Charged side chains are comfortable in water, and a binder that covers them has to replace what the water provided. That was the problem posed by this site on a rosid ADP-ribosyl cyclase/cyclic ADP-ribose hydrolase, where helices and loops mix lysines and acidic residues with a few hydrophobic ones. The binder was an antibody Fv. Every verdict on binding here came from a prediction of the interface, and the structures too were computed, not measured.

The target, possibly one domain of the enzyme: MASSSSLKASSSTSNCDGNNYHVFLSFRGEDTRRTFTSHLYANLVARGIHTFRDDEELEKGGDIASNLSRAIEESKIFIIIFSEHYADSKWCLNELVKIIDCMTEKKSVVLPVFYHVEPTDVRNQGGSFEDAFLEHAKDADQEKKKTIETWKNALKTAANLSGYHLQNQ

The starting antibody: VH: EVKLVESGGGLVAPGGSLKLSCAASGFSINVVLMSWVRQTPEKRLEWVAYIKAASGKIYYPDTVKGRFTISRDNAKNTLYLQMSSLKSEDTAIYYCIRTFGGDTYWGQGTTLTVSS VL: DVLMTQTPLSLPVSLGDQASISCRSSQTISDSGGNTYFEWYLQKPGQSPKLLIYRVSNRASGVPDRFSGSGSGTDFTLKISRVEAEDLGVYYCFQNFNRRWTFGGGTKLEIK

The two are predicted to dock like this:
């Protein structure tokens, strides 16, 4: 009889709305970790904004898959920092897919930042994004081809949102 | 201009099958959340299925799970609802809906009648 | 599943009147961050439903400011400050918390 009350307690939380993070940063560490993303993170934290910084390079050193999924589900605002090598990373692309689902399902806020990349190159997979997808497509089987289309569609969706275009320092 | 046009409704005997279509224009169906909601003869609105924008994950209520299948054909920009093992309580107007960020648009609906 | 209970079922009015429609959810539809996943729809005669209000109080694009939504906890209200002929129809509340989306039974706004 005691187990039925514990089952009731587990069902109340939305998978796109977290209680621990306000802002989630998605970025390619190779491009921006030590520059733009570090400064943005420091400024958000200094203002008391609870911020998750998803750094692929640091996360590869440990198993944090459950922490990442929870952080995405708990965040209210997603800032996606598109940069030259963003689409090289399967980690970044898979994360983007989860973020777009949260936006469309739970009306989460998504703010794209186009850091020295053109929004049209993100939208249409031009420039460095074209190069990334040529590489992803090498020897792709049918399942990988479906994944590639999913990634491309997520980029197009994100690039059509209102955001910030940063060209020169 | 966003436009959704449902089709494929009709009269079907209990236990029968039918496939609804929803032709979309003015946007790409694979970059938004797409869903089916039905309106019964008593004017009640009931959610029937949805498919997530990016991942394509699919969800159903228990009342239709195992009997209905939502799918999309991105090349044709068309959403489908395949229905089987139809019951009289499935009689309704079926609406195709797109949702993006808080913008929601409903089609005009197509009518399914399940009657012997 | 979250039961959404609307009152009244029918609301007769004269043009120019204020109107108030209530909806109650059987359980919370708010997350721990305070976001409440509650919407109002209007279905005019012969038309499909259209979104009026999202997230309790935000008017959808093109919705006149005579429509206002409010609520907290499990109790929600739609108010129309001056009813016009184009406002007649059936109003539905809706929740999309927890993946199991449910609608209220509807409130018909009609002329006395």

Numbering runs sequentially along each chain, not by an antibody convention. Antibody residues are marked heavy-chain or light-chain, and each mutant was built on the running best and compared with it.

The first mutant combined heavy-chain Val31→Thr and Ala54→Ile. The valine had rested against target Thr157, while the alanine touched target Val97 and Ile100 and made a backbone hydrogen bond to Asp101. This pair was predicted to bind better and became the running best. The threonine only grazed the target, but the isoleucine kept the alanine's contacts and reached target Thr150, Asn153 and Ala154. Fuller coverage of this largely nonpolar patch was a plausible cause, though the swaps were not separated.

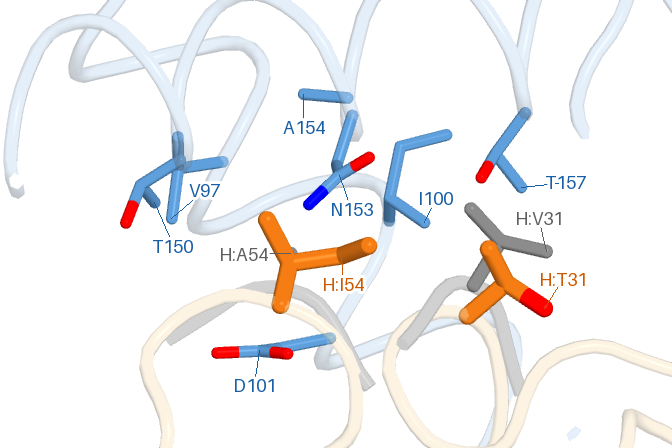
Heavy-chain Ala54→Ile and Val31→Thr near target Val97, Ile100, Thr150, Asn153, Ala154 and Thr157, with old side chains gray, new ones orange and target residues blue. Throughout, dashed lines are the polar contacts of just the one model drawn; only those that persist from model to model count as bonds in the text.

Heavy-chain Lys52→Tyr replaced a lysine that lay against target Asp101 and formed a salt bridge with Glu105. Predicted binding was about the same, so the lysine stayed. The tyrosine touched both acids and hydrogen-bonded to target Glu105, as did light-chain Trp101. Those neutral contacts may have made up for the lost ion pair.

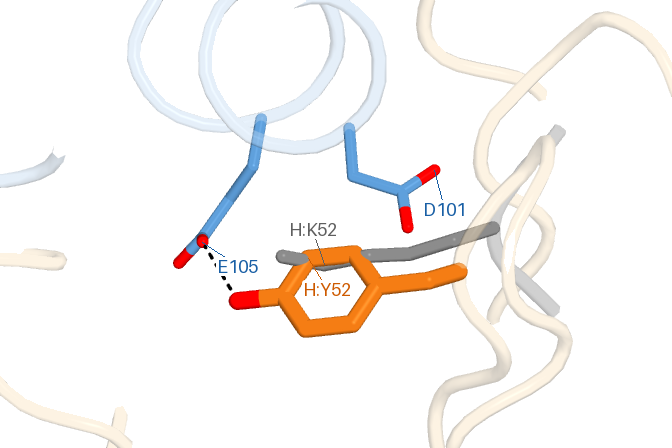
Heavy-chain Lys52→Tyr beside target Asp101 and Glu105.

Heavy-chain Thr104→Val altered a CDR-H3 residue with no consistent target contact. The swap was predicted to stabilize the complex and was carried forward. The valine just brushed target Lys107, and light-chain Asn96 gained a backbone hydrogen bond to target Lys106. Trading a hydroxyl for a methyl may have settled the loop, but the contacts offered little explanation.

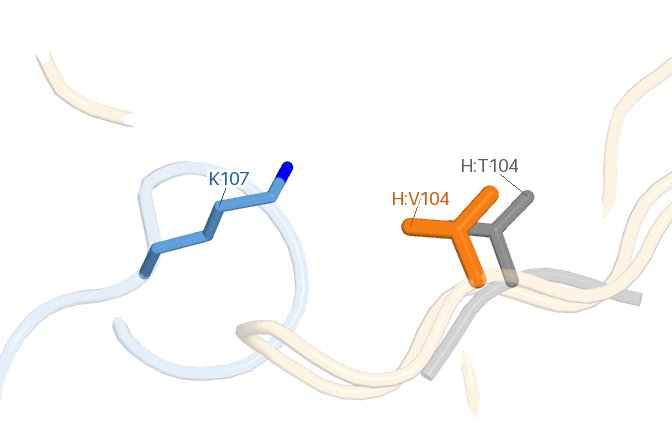
Heavy-chain Thr104→Val with target Lys107.

Next came heavy-chain Ile54→Val with light-chain Gly34→Pro and Trp101→His. The isoleucine had covered the patch around target Ile100, while the glycine and tryptophan skimmed target Lys76 and Glu105, respectively. The mutant was predicted to bind worse and was dropped. The antibody sat differently: the valine fell short of target Asn153, the proline met His22, and the histidine found no lasting partner. Heavy-chain Tyr50 also lost its hydrogen bond to target Glu105. Reduced coverage or a stiffened CDR-L1 could have been responsible.

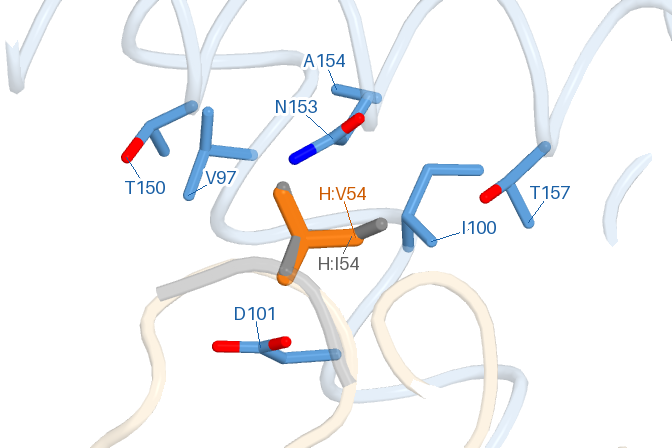
Heavy-chain Ile54→Val near target Val97, Ile100, Thr150, Asn153 and Ala154, with the old binder overlaid on the new pose.

Heavy-chain Leu33→Tyr enlarged a side chain that leaned on target Glu105. The prediction was for a less stable complex, and the leucine was retained. The ring touched target Thr104 and Glu105, and light-chain Ser32 gained a hydrogen bond to target Arg70, but heavy-chain Tyr50 let go of the glutamate. The extra bulk probably crowded its surroundings.

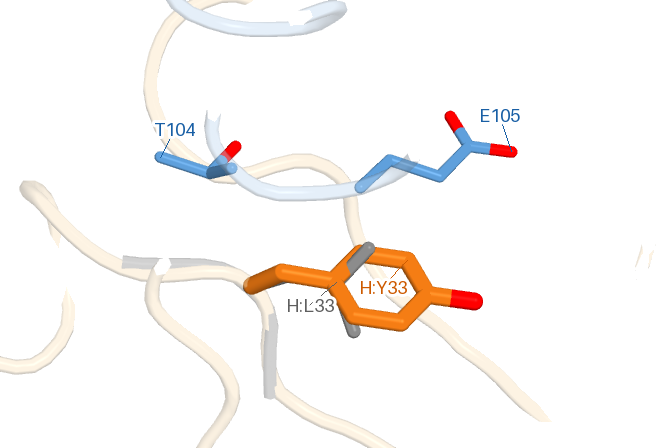
Heavy-chain Leu33→Tyr beside target Thr104 and Glu105.

Heavy-chain Thr31→Val was then joined by light-chain Tyr37→Phe and Glu39→Tyr. The threonine had lightly touched target Thr104 and Thr157, the tyrosine lay along Lys106, and the glutamate formed a salt bridge with Lys107. Together they were predicted to bind worse, and none was kept. The valine met target Asn153 and the phenylalanine preserved the Lys106 contact, but the new tyrosine engaged nothing steadily. The lost salt bridge was a likely contributor.

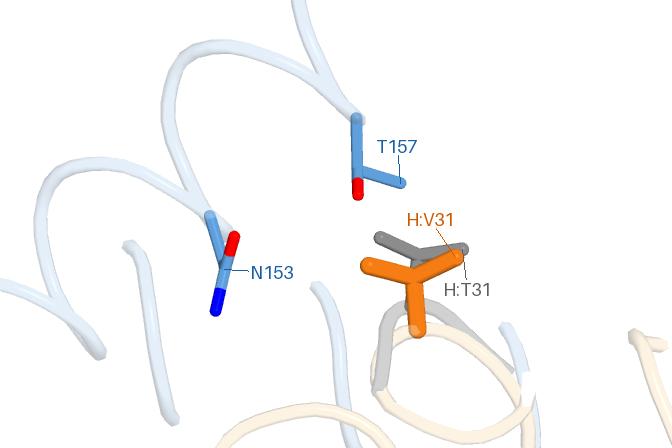
Heavy-chain Thr31→Val with target Asn153 and Thr157.

Heavy-chain Phe100→Lys and light-chain Tyr37→Asp replaced aromatic rings with charges. The phenylalanine had nestled among target Met103, Thr104, Thr157 and Leu161, and the tyrosine against Lys106. This combination was predicted to destabilize the complex and was discarded. The antibody moved, leaving the lysine grazing target Thr104 and the aspartate without a regular partner. Light-chain Arg99 gained a salt bridge to target Glu73, which apparently could not repay the lost nonpolar contact.

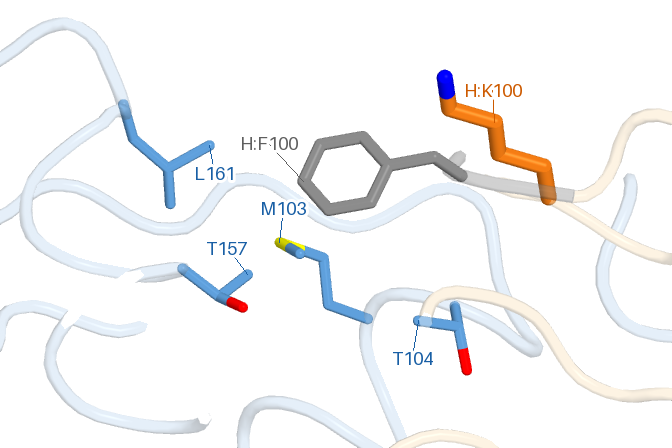
Heavy-chain Phe100→Lys with target Met103, Thr104, Thr157 and Leu161.

Heavy-chain Ser28→Pro changed a residue in faint contact with target Lys156. The mutant was predicted to bind about as well, and the running best stood. The proline made no persistent contact, suggesting that this edge position contributed little.

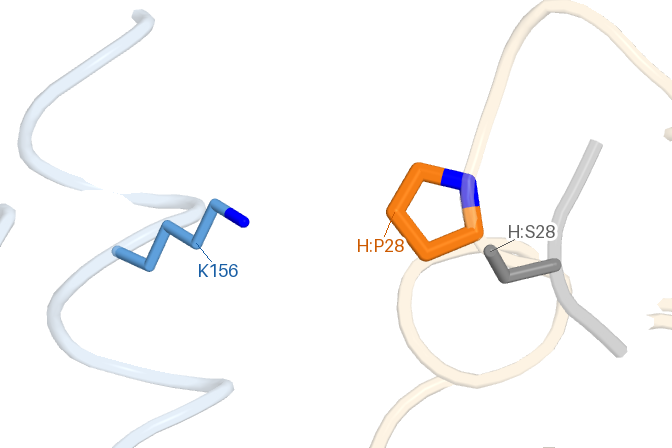
Heavy-chain Ser28→Pro with target Lys156.

Heavy-chain Leu33→Arg put a positive charge where the leucine met target Glu105. Binding was predicted to be far worse, and the swap was rejected. The arginine only brushed target Thr104 and Glu105, forming no salt bridge. The heavy-chain Tyr50 hydrogen bond vanished, as did contacts from light-chain Asp31 and Asn35 to target Glu74. Like tyrosine, arginine was probably too large here, and an opposite charge nearby did not guarantee a pairing.

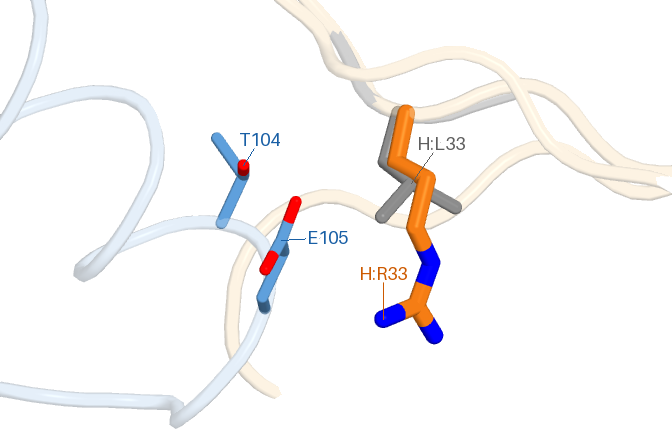
Heavy-chain Leu33→Arg beside target Thr104 and Glu105.

Heavy-chain Ser55→Thr added a methyl to a residue that hydrogen-bonded to target Asp101 through both backbone and side chain. Predicted stability hardly changed, so the serine remained. The threonine kept those bonds and added some contact with the aspartate. The shared hydroxyl and backbone seemed to be what mattered.

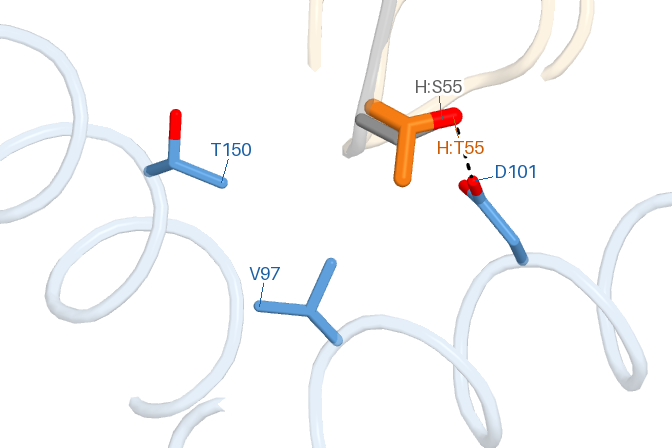
Heavy-chain Ser55→Thr with target Val97, Asp101 and Thr150.

Heavy-chain Gly101→Arg gave a long side chain to a residue whose backbone hydrogen-bonded to that of target Thr104. It was predicted to bind worse and went no further. The arginine kept that bond, touched target Met103 and hydrogen-bonded to the backbone of Ser108. However, heavy-chain Phe100 lost target Thr157 and Leu161, and heavy-chain Tyr50 lost its hydrogen bond. Making room for the arginine likely displaced more valuable contacts.

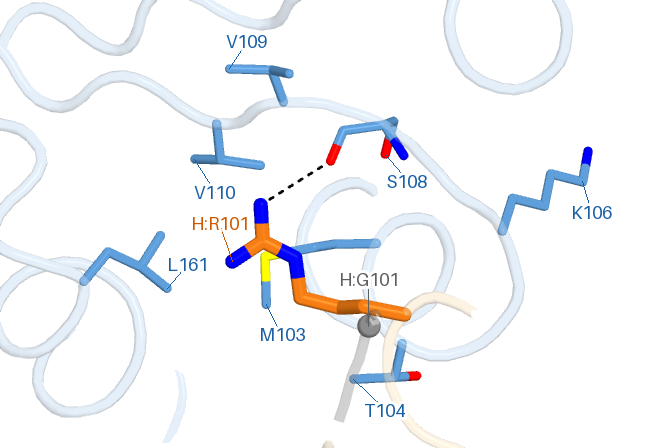
Heavy-chain Gly101→Arg near target Met103, Thr104, Ser108 and Leu161.

Another mutant shortened side chains with heavy-chain Asn30→Ser and Ile54→Gly and light-chain Arg55→Ser. The asparagine had grazed target Asn153, the isoleucine covered the Ile100 patch, and the arginine hydrogen-bonded to the backbone of Lys106. The complex was predicted to be far less stable, and the mutant was set aside. The antibody repositioned, the glycine kept only its backbone bond to target Asp101, and both serines made marginal contact. Uncovering the patch and losing the arginine's bond could each have hurt.

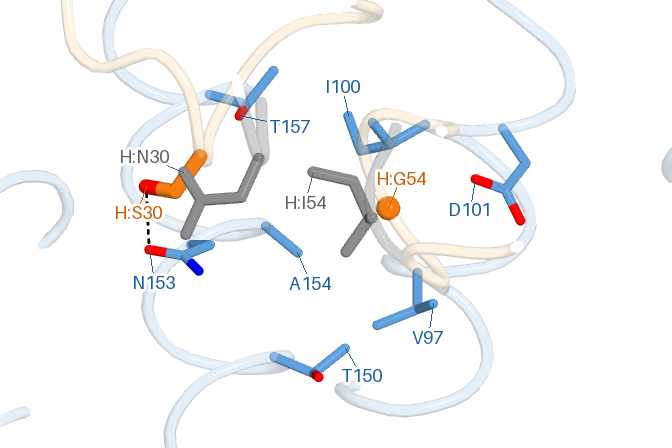
Heavy-chain Ile54→Gly and Asn30→Ser near target Val97, Ile100, Thr150, Asn153 and Ala154.

Heavy-chain Gly101→Asp arrived with light-chain Arg55→Tyr and Phe97→Trp. The glycine had bonded to the backbone of target Thr104, while the arginine and the phenylalanine's backbone hydrogen-bonded to Lys106. Worse binding was predicted, leaving the running best unchanged. The aspartate's backbone paired with target Glu105 instead, and the residue also contacted Lys106 and Lys107. Neither light-chain replacement kept its hydrogen bond, and heavy-chain Phe100 again lost target Thr157 and Leu161. Those losses probably outweighed the gains.

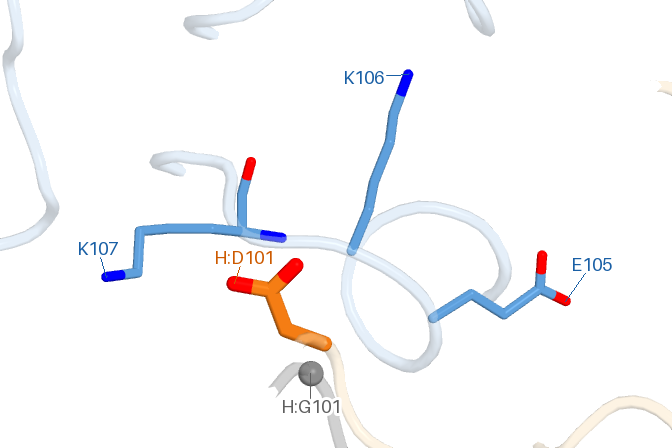
Heavy-chain Gly101→Asp with target Glu105, Lys106 and Lys107, the old binder overlaid on the new pose.

Heavy-chain Asp103→Glu was combined with light-chain Gly33→Asn and Gly34→Asp. The aspartate had no stable target contact, light-chain Gly33 skimmed target Asn20, Glu74 and Lys76, and its neighbor skimmed Lys76. This mutant was predicted to bind better and took over as the running best. The asparagine settled against target Asn20, hydrogen-bonded to the backbones of Tyr21 and Glu74, and bonded through its own backbone to Lys76. An amide suits exposed backbone, and the new acids made little or no contact, so the asparagine was the likeliest contributor, though it was not tested alone.

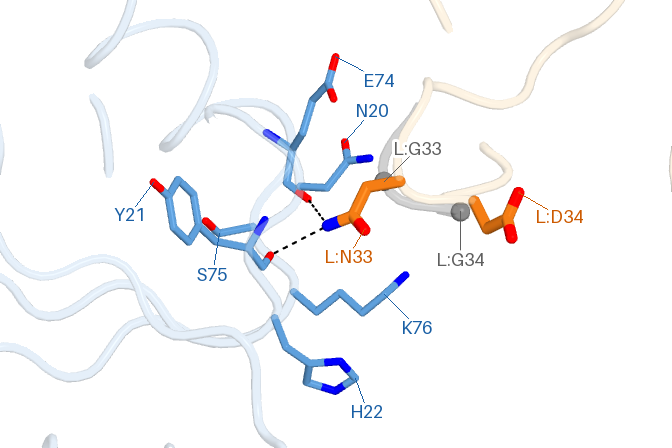
Light-chain Gly33→Asn and Gly34→Asp near target Asn20, Tyr21, Glu74 and Lys76.

Heavy-chain Tyr50→Phe and Gly101→Ser changed the tyrosine that hydrogen-bonded to target Glu105 and the glycine that bonded to the Thr104 backbone. The pair was predicted to bind about equally well and was not adopted. The phenylalanine still touched target Glu105 and the serine kept the backbone bond, although light-chain Asn96 and Phe97 lost theirs to target Lys106. The tyrosine's hydrogen bond therefore looked dispensable, and its loss in earlier mutants may have been a symptom of disturbed fit.

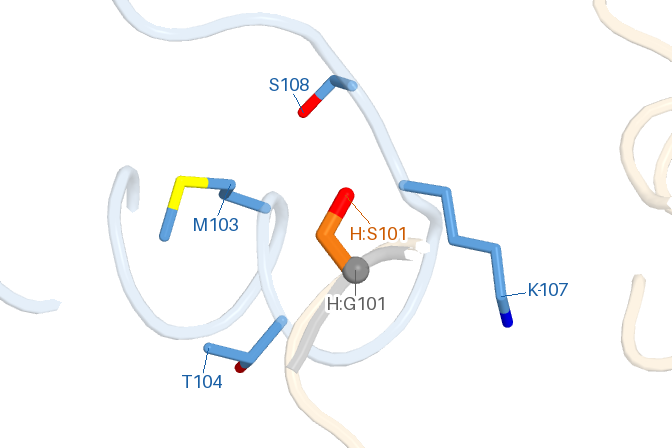
Heavy-chain Gly101→Ser with target Met103, Thr104, Lys107 and Ser108.

Heavy-chain Thr99→Leu replaced a residue in glancing contact with target Thr104 and Lys107. It was predicted to leave stability much as it was, and the threonine stayed. The leucine also brushed target Glu105, but seemingly buried too little to matter.

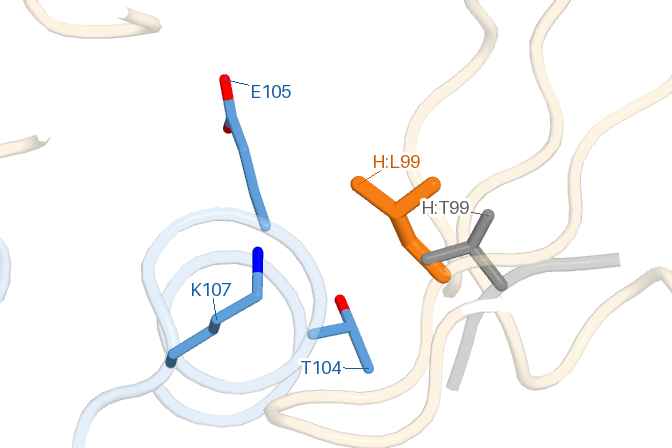
Heavy-chain Thr99→Leu with target Thr104, Glu105 and Lys107.

Heavy-chain Asn30→Gln and Gly101→Tyr were tried with light-chain Trp101→Tyr. The asparagine had by then made a backbone hydrogen bond to target Asn153, the glycine bonded to Thr104, and the tryptophan grazed Glu105. The mutant was predicted to bind far worse and was dropped. Both hydrogen bonds disappeared, the light-chain tyrosine had no steady contact, and heavy-chain Leu33 and Tyr50 came away from target Glu105. The ring replacing the glycine touched target Met103 and may have wedged the surfaces apart, though the other swaps could share the blame.

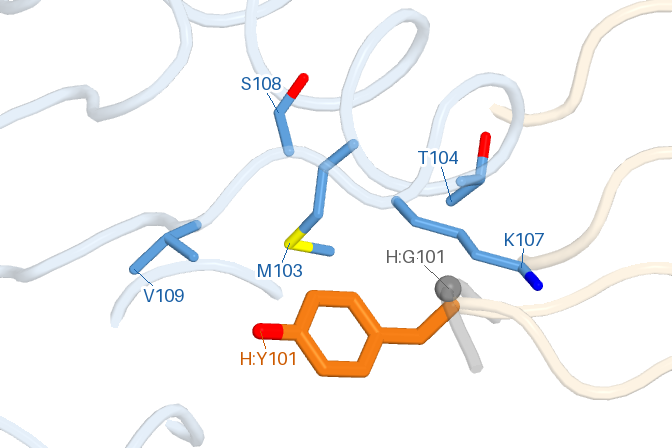
Heavy-chain Gly101→Tyr near target Met103, Thr104, Lys107 and Ser108.

The best design overall carried heavy-chain Val31→Thr, Ala54→Ile, Asp103→Glu and Thr104→Val, plus light-chain Gly33→Asn and Gly34→Asp. It was predicted to bind far better than the start, with a confidently modelled interface.

Its sequence: VH: EVKLVESGGGLVAPGGSLKLSCAASGFSINTVLMSWVRQTPEKRLEWVAYIKAISGKIYYPDTVKGRFTISRDNAKNTLYLQMSSLKSEDTAIYYCIRTFGGEVYWGQGTTLTVSS VL: DVLMTQTPLSLPVSLGDQASISCRSSQTISDSNDNTYFEWYLQKPGQSPKLLIYRVSNRASGVPDRFSGSGSGTDFTLKISRVEAEDLGVYYCFQNFNRRWTFGGGTKLEIK

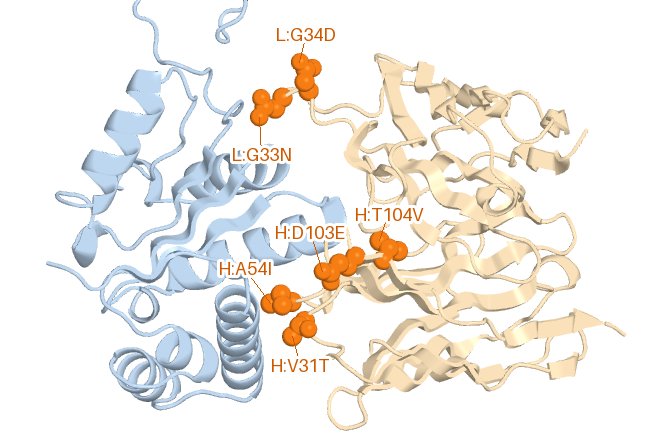
The whole final complex, with the target pale blue, the binder pale orange and side chains that differ from the start as orange spheres.

For this target, the predictions favored nonpolar cover in two places: isoleucine at heavy-chain 54 over target Val97, Ile100 and Ala154, and phenylalanine at heavy-chain 100 against target Met103 and Leu161. They also favored valine over threonine at heavy-chain 104, despite its scant contact.

Between those patches and along the adjoining loops, they favored well-placed polar groups. Lysine or tyrosine served at heavy-chain 52 for target Glu105, and serine or threonine at heavy-chain 55 for target Asp101. The preferred light chain offered Asn33 to the target backbone at Tyr21 and Glu74, Tyr37 and Arg55 to target Lys106, and Glu39 to target Lys107, although these positions were only varied alongside others.

The clearest thing to avoid was bulk near target Thr104 and Glu105. The predictions preferred leucine to tyrosine or arginine at heavy-chain 33, and glycine or serine to anything larger tried at heavy-chain 101. They also disfavored mutants that trimmed the nonpolar anchors or gave them a charge, even when new contacts appeared elsewhere.